User: The target is a bacterial transcriptional regulator of the GntR family: MKDLLNEESPLFRQIKEEIEDQIVDGRLKEDSRIPSTTELVQFYRINHVTAARGINLLVEQGVLYKKRGIGVFVASGAQEKLREARRRDFPRRYLEPLLREAARLNISDQQILALLKNFREDTDDDL

The starting design is a 64-residue minibinder: SEEKLRKAKERLAFLLRDLAESQAALATGKGLTEDEKEEIEEGVEALKILIPKTYNYIQREENQ

Folding the sequences together gives this model.
Amino acid sequence: MKDLLNEESPLFRQIKEEIEDQIVDGRLKEDSRIPSTTELVQFYRINHVTAARGINLLVEQGVLYKKRGIGVFVASGAQEKLREARRRDFPRRYLEPLLREAARLNISDQQILALLKNFREDTDDDL
Amino acid sequence: SEEKLRKAKERLAFLLRDLAESQAALATGKGLTEDEKEEIEEGVEALKILIPKTYNYIQREENQ
Repeated sequence: MKDLLNEESPLFRQIKEEIEDQIVDGRLKEDSRIPSTTELVQFYRINHVTAARGINLLVEQGVLYKKRGIGVFVASGAQEKLREARRRDFPRRYLEPLLREAARLNISDQQILALLKNFREDTDDDL
Repeated sequence: SEEKLRKAKERLAFLLRDLAESQAALATGKGLTEDEKEEIEEGVEALKILIPKTYNYIQREENQ
């Protein structure tokens, strides 16, 4: 856990992304309370300053909202807002690196489509 | 077990550092919003509970 959170970006951004993943995946429901700062500290082995900054970024972005004295909650509409942003970024973040490597390996577009089809059939059966 | 004791000692060291860093951040106040300051203050209060609890666990395990 902690090694994954200590890699290439500031740790508070990694915490922000983990919370976003849980919202996108439906593990954190809209209008539900997120784990407290102390719980985040315990699970991710981060300090309280780092956790507070990660949460604040999400509050500023309208993904979370705070009820003073009660806790921090997932904003209504946050899941779809994050999903739409990720769909918009999907080609640049995932397709562009894929096509760049495919060009290096002389893998054609048709070969990519065949690989994708075969990969999904194998993966779906295992999942 | 010895693995659990080792992890508890590592946790205590982390909690003590977290307390020191949190208190230093609050003392300077630089770059903190009011919401961040409140969260850090609540964390300091939680650490004041967790640190003695972790220390007492370690003491019990070492005295056996």

Where do they meet?

Expert: All structures and binding effects here are computed, not measured. On binder helix 1, F14 rests against target R45, I46 and N47, while D18 and E21 hydrogen-bond to target H48 and N47, respectively. On helix 2, I40 and L47 cover target H48, V49 and A52, E36 meets target R53 and N56, and E38 and E39 form salt bridges with target K66. Each candidate is compared with the parent sequence, meaning the best design so far.

User: Is it true that the binder edit L47F would leave binding unaffected?

Expert: No, predicted binding drops. Leucine sits against target H48, and with phenylalanine there is no reliable bound arrangement. The rigid ring may be too bulky here.

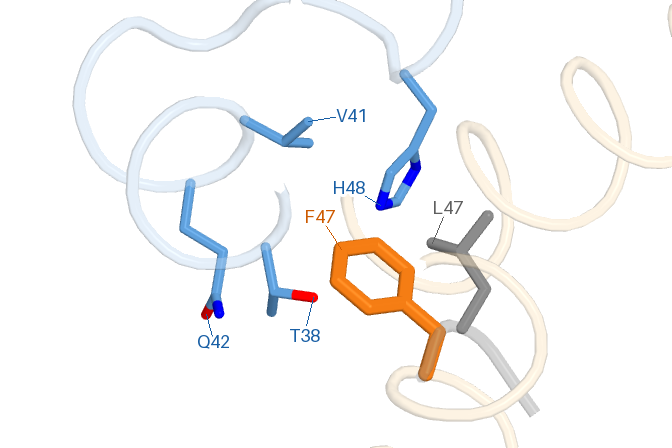
L47F near target T38, V41, Q42 and H48, with the old side chain gray, the new one orange and target residues blue. These views use one predicted model apiece and draw its polar contacts as dashes; some don't hold up in repeat predictions, and the text doesn't count them.

User: Does the candidate with D18K and A46L outperform the parent sequence?

Expert: No, it is predicted to underperform badly. In the parent sequence, D18 hydrogen-bonds to the backbone and side chain of target H48, and A46 grazes target T38. The candidate cannot be placed with confidence, and either edit could be responsible.

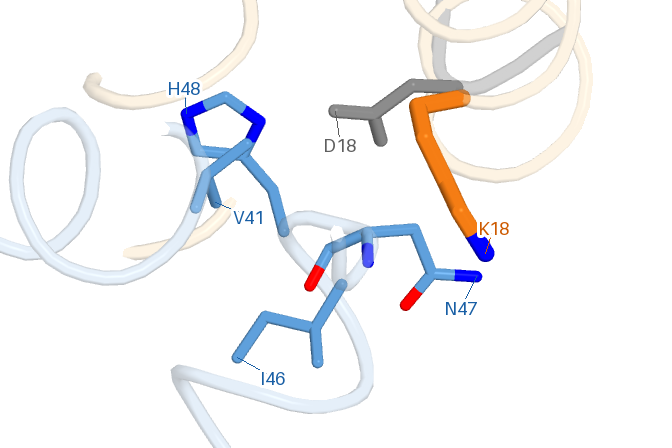
D18K overlaid on the parent's pose, near target V41, I46, N47 and H48.

User: Briefly: I40K and binding?

Expert: It severely impairs predicted binding. Isoleucine covers nonpolar target V49 and A52, whereas lysine yields no dependable complex. Burying a charge against that patch is probably costly.

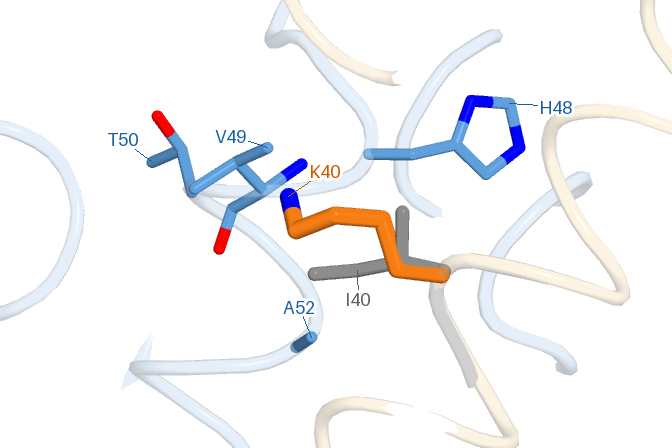
I40K overlaid on the parent's pose, near target H48, V49, T50 and A52.

User: How does A25I fare against the target?

Expert: It is predicted to fare worse. A25, on helix 1, only brushes target V49, and isoleucine leaves the binder's placement uncertain. There may be too little room for a branched side chain.

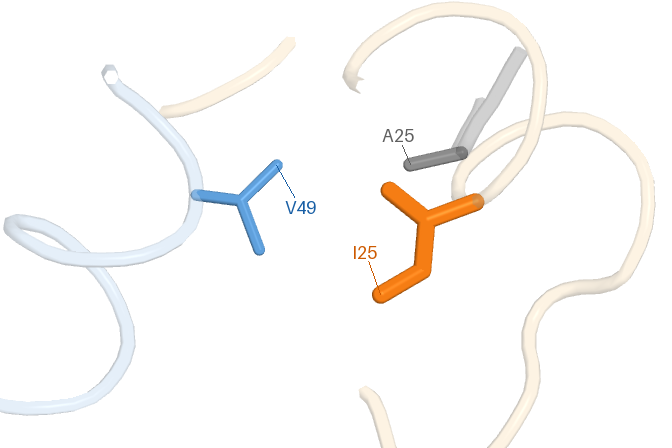
A25I beside target V49.

User: Would G43D leave binding unaffected?

Expert: No, computed binding falls sharply. G43, on helix 2, lies just within reach of target H48, and no convincing complex emerges with aspartate. Glycine may allow a close approach that a charged side chain obstructs.

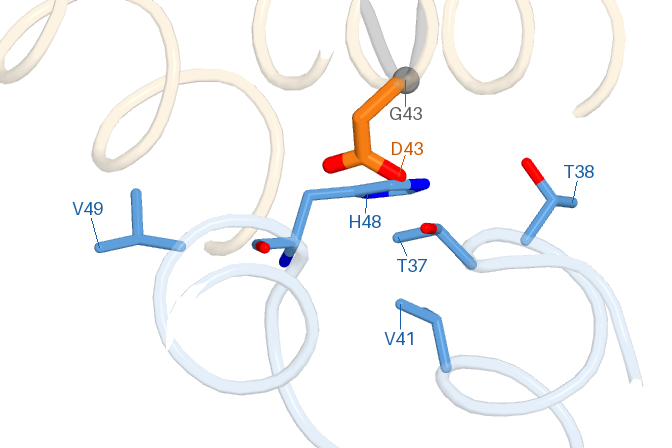
G43D overlaid on the parent's pose, near target T37, T38, V41, H48 and V49.

User: Does combining D18V and A46D outperform the parent sequence?

Expert: Yes, it is predicted to outperform it, and both edits carry forward. Position 18 trades its hydrogen bonds with target H48 for nonpolar contact with target V41. Where A46 hardly reaches target T38, D46 rests against it and forms a hydrogen bond, as suits a carboxylate beside threonine.

Elsewhere, binder R11 and L15 gain contact with target Q42, and binder S22 hydrogen-bonds to target H48. Binder F14, E21 and I40 lose contact with target I46, N47 and A52, respectively. Neither edit can be credited alone.

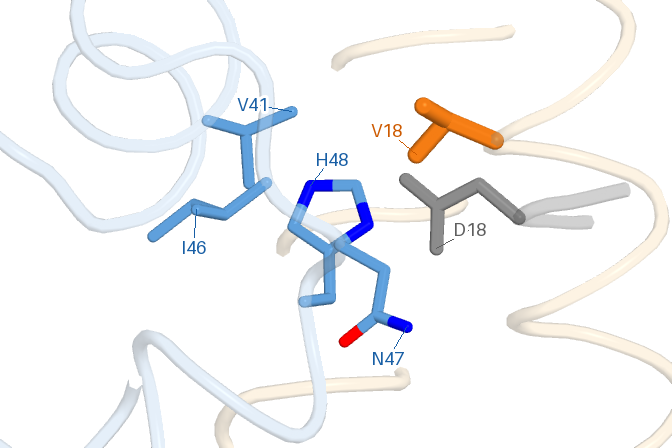
D18V near target V41, I46, N47 and H48.

User: In short, what does L50Q do to binding?

Expert: It greatly impairs modelled binding. L50, on helix 2, skims target T38 and Q42. Glutamine adds a hydrogen bond to Q42, and binder V18 gains contact with target H48, so the contacts do not explain the loss. Leucine may help hold the binder's own helices together.

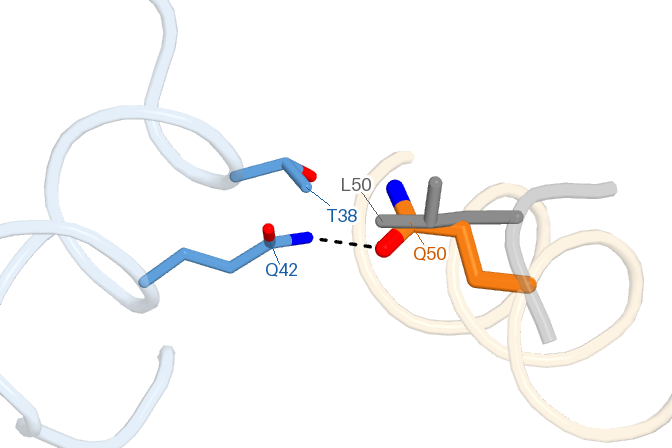
L50Q beside target T38 and Q42.

User: Could you describe how E36R fares against the parent sequence?

Expert: It is expected to fare far worse. Glutamate lies against target R53 and N56, while arginine gives no trustworthy placement. Repulsion from the positive R53 is a plausible cause.

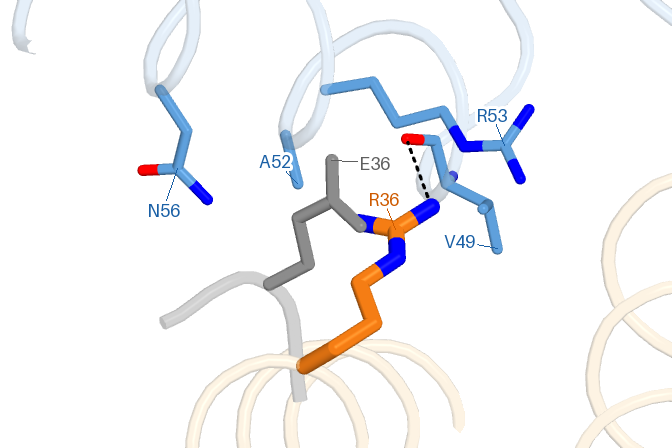
E36R near target V49, A52, R53 and N56.

User: Is it true that R11E would make no difference to binding?

Expert: No, predicted binding rises, and R11E joins the parent sequence. Either residue at this helix 1 position hydrogen-bonds to target Q42, but glutamate adds a salt bridge with target R45, probably turning repulsion into attraction. Binder E21 also regains its hydrogen bond to target N47, while binder L15 loses contact with Q42.

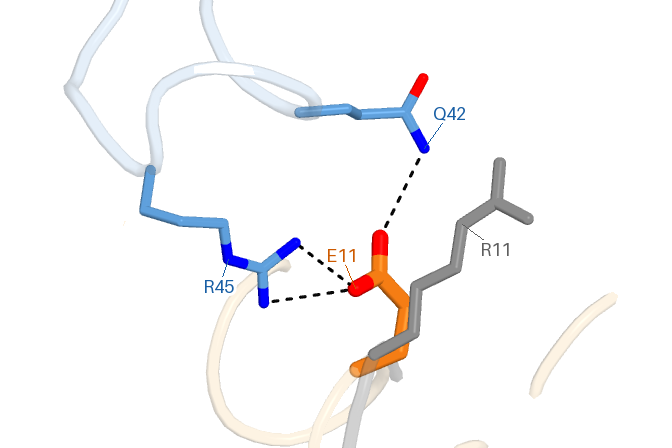
R11E beside target Q42 and R45.

User: Does F14W outperform this parent sequence?

Expert: No, it underperforms in the predictions. Tryptophan keeps phenylalanine's contacts with target V41 and R45 and also reaches Q42, but the backbone of binder G31 loses a hydrogen bond to target R53. The larger ring may shift how the binder sits.

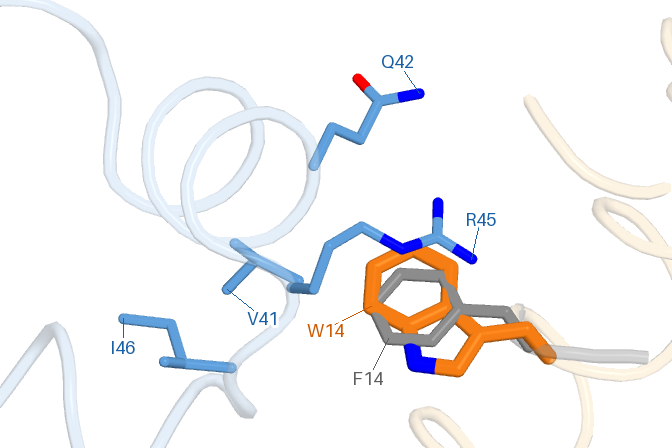
F14W near target V41, Q42, R45 and I46.

User: Briefly: E11I and binding?

Expert: It strongly impairs predicted binding. Isoleucine makes no lasting contact with the target, giving up the hydrogen bond to Q42 and the salt bridge with R45. Binder V18 gains contact with target H48, which apparently cannot compensate.

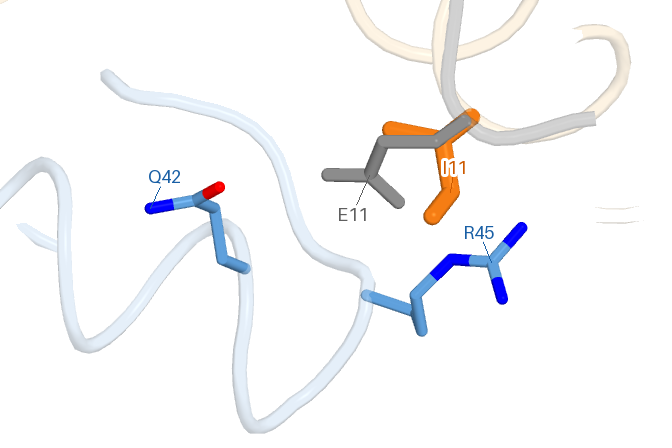
E11I beside target Q42 and R45.

User: How does E11D fare compared with the parent sequence?

Expert: It is computed to fare worse. Aspartate keeps the salt bridge with target R45, and binder V18 gains contact with target H48, but the hydrogen bond to target Q42 disappears. Glutamate's extra carbon probably lets it reach both partners.

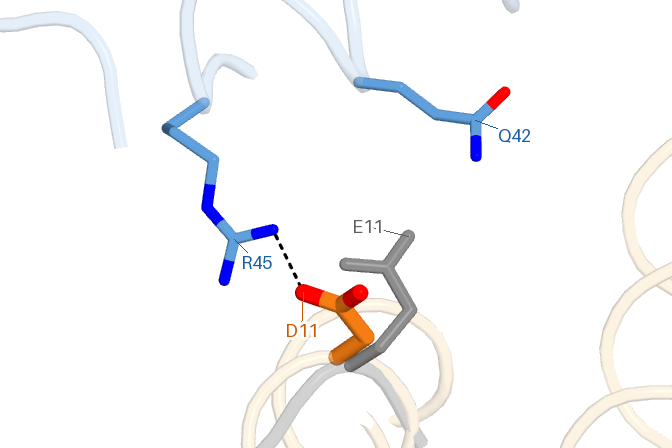
E11D beside target Q42 and R45.

User: Would binding stay the same with L50S?

Expert: No, predicted binding drops steeply. Leucine lightly touches target T38 and Q42, and serine only Q42. Binder L15 gains contact with Q42, but binder E11 loses its hydrogen bond there, and binder E38 its salt bridge with target R68. Together with L50Q, this suggests that a nonpolar residue here supports the interface indirectly.

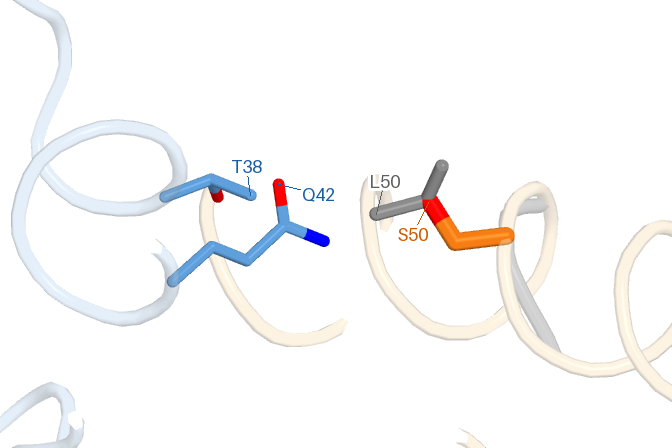
L50S beside target T38 and Q42.

User: Does the F14E candidate outperform the parent sequence?

Expert: No, it is predicted to underperform by a wide margin. Phenylalanine lies against target V41 and R45, and glutamate leaves the complex poorly defined. Although an acid could pair with R45, this spot seems to need a broad nonpolar surface.

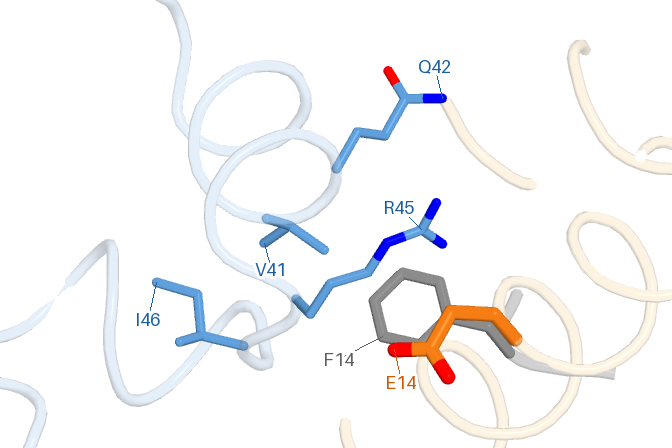
F14E near target V41, Q42, R45 and I46.

User: Briefly: F14V with E36D, and binding?

Expert: The pair greatly impairs computed binding. In the parent sequence, F14 contacts target V41 and R45, and E36 contacts target A52, R53 and N56. With both shortened, no reliable placement emerges. Lost reach could explain this, but the edits' effects cannot be separated.

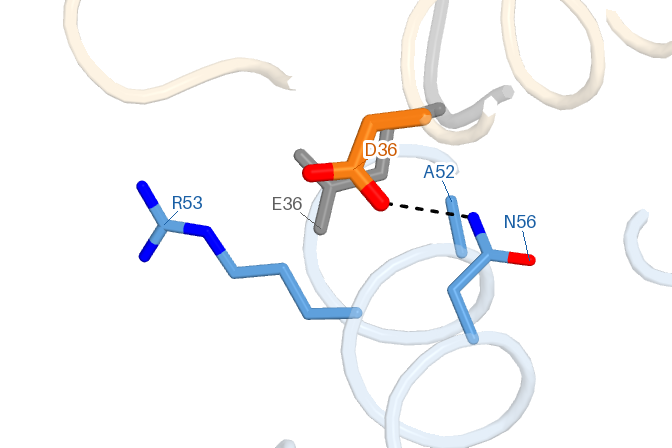
E36D near target A52, R53 and N56.

User: How does D35F fare?

Expert: It is predicted to fare better, and D35F enters the parent sequence. Aspartate, on helix 2, only grazes target N56 and K66, whereas phenylalanine settles against I55, N56, V59 and K66. The ring probably covers a nonpolar patch that aspartate cannot use. Binder V18 also gains contact with target H48, and binder E42 a salt bridge with target K66.

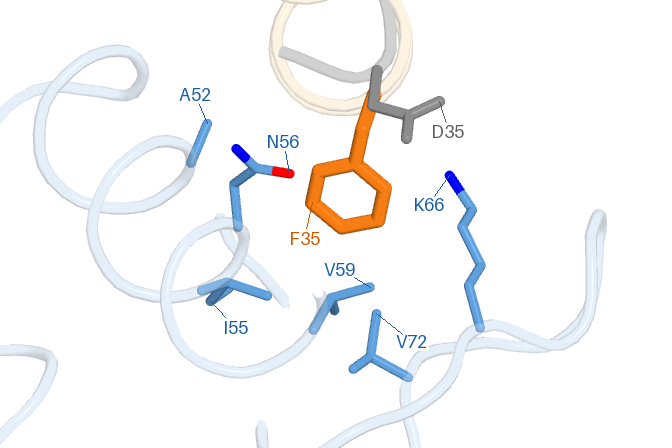
D35F near target A52, I55, N56, V59, K66 and V72.

User: Is it true that I40S would leave binding unaffected?

Expert: No, modelled binding drops. Isoleucine presses against target H48 and V49, while serine merely brushes them and A52. Binder V18 also loses contact with H48. As with I40K, this points to a need for nonpolar bulk.

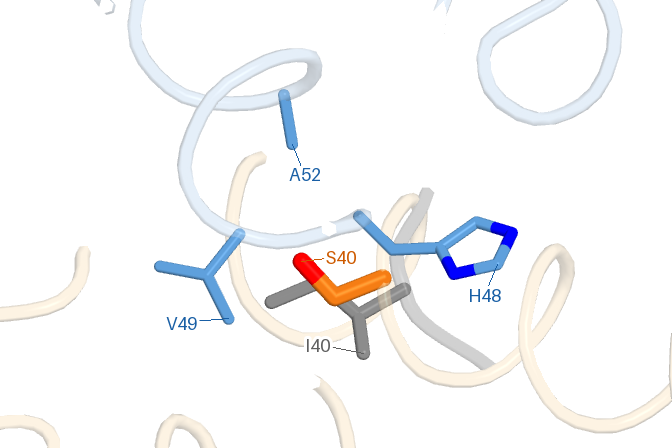
I40S near target H48, V49 and A52.

User: Does E36Y outperform the parent sequence?

Expert: No, it is expected to underperform. Tyrosine retains contact with target A52, R53 and N56 but loses the hydrogen bond to N56. Binder E39 gains contact with target A52, and binder V18 parts from target H48. Losing the hydrogen bond and the negative charge near R53 may outweigh what the ring offers.

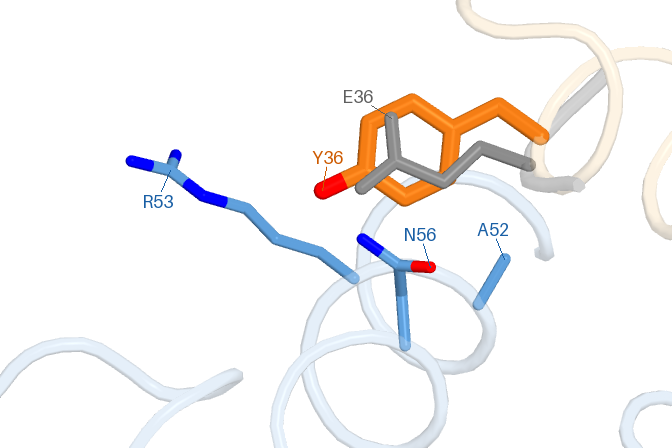
E36Y near target A52, R53 and N56.

User: Which design is best overall?

Expert: The one carrying R11E, D18V, D35F and A46D, which is predicted to bind far better than the start, with a confidently modelled interface.

Its sequence is: SEEKLRKAKEELAFLLRVLAESQAALATGKGLTEFEKEEIEEGVEDLKILIPKTYNYIQREENQ

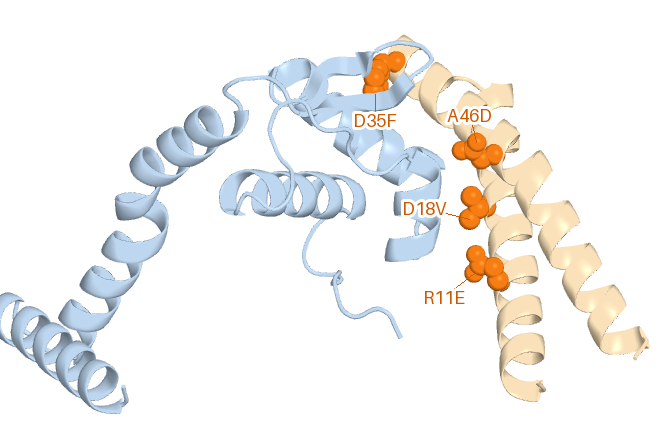
The whole final complex, with the target pale blue, the binder pale orange and side chains that differ from the start as orange spheres.

User: What does this target want from a binder?

Expert: The predictions favor well-fitted nonpolar side chains on both helices. Binder F14 covers target V41 and R45, F35 covers the patch around target I55 and V59, and V18, I40 and L47 gather around target H48. Binder L50 seems to matter despite little direct contact.

They also favor acids facing the target's basic and polar groups. Binder E11 is long enough to reach target Q42 and R45, and E36 lies by target R53 while hydrogen-bonding to N56. Binder E38, E39 and E42 pair with target K66, and E38 also with target R68. Binder S22 and D46 hydrogen-bond to target H48 and T38, respectively, though D46 and V18 are supported only as a pair.

The predictions argue against enlarging binder F14, A25 or L47, putting an acid at 14 or 43, placing polar residues at 40 or 50, and shortening E11 or making it nonpolar. They also disfavor positive charge facing target R45 or R53. An aromatic ring is favored where it meets uncovered nonpolar surface, as at binder position 35, but not where it displaces a well-placed acid, as at 36.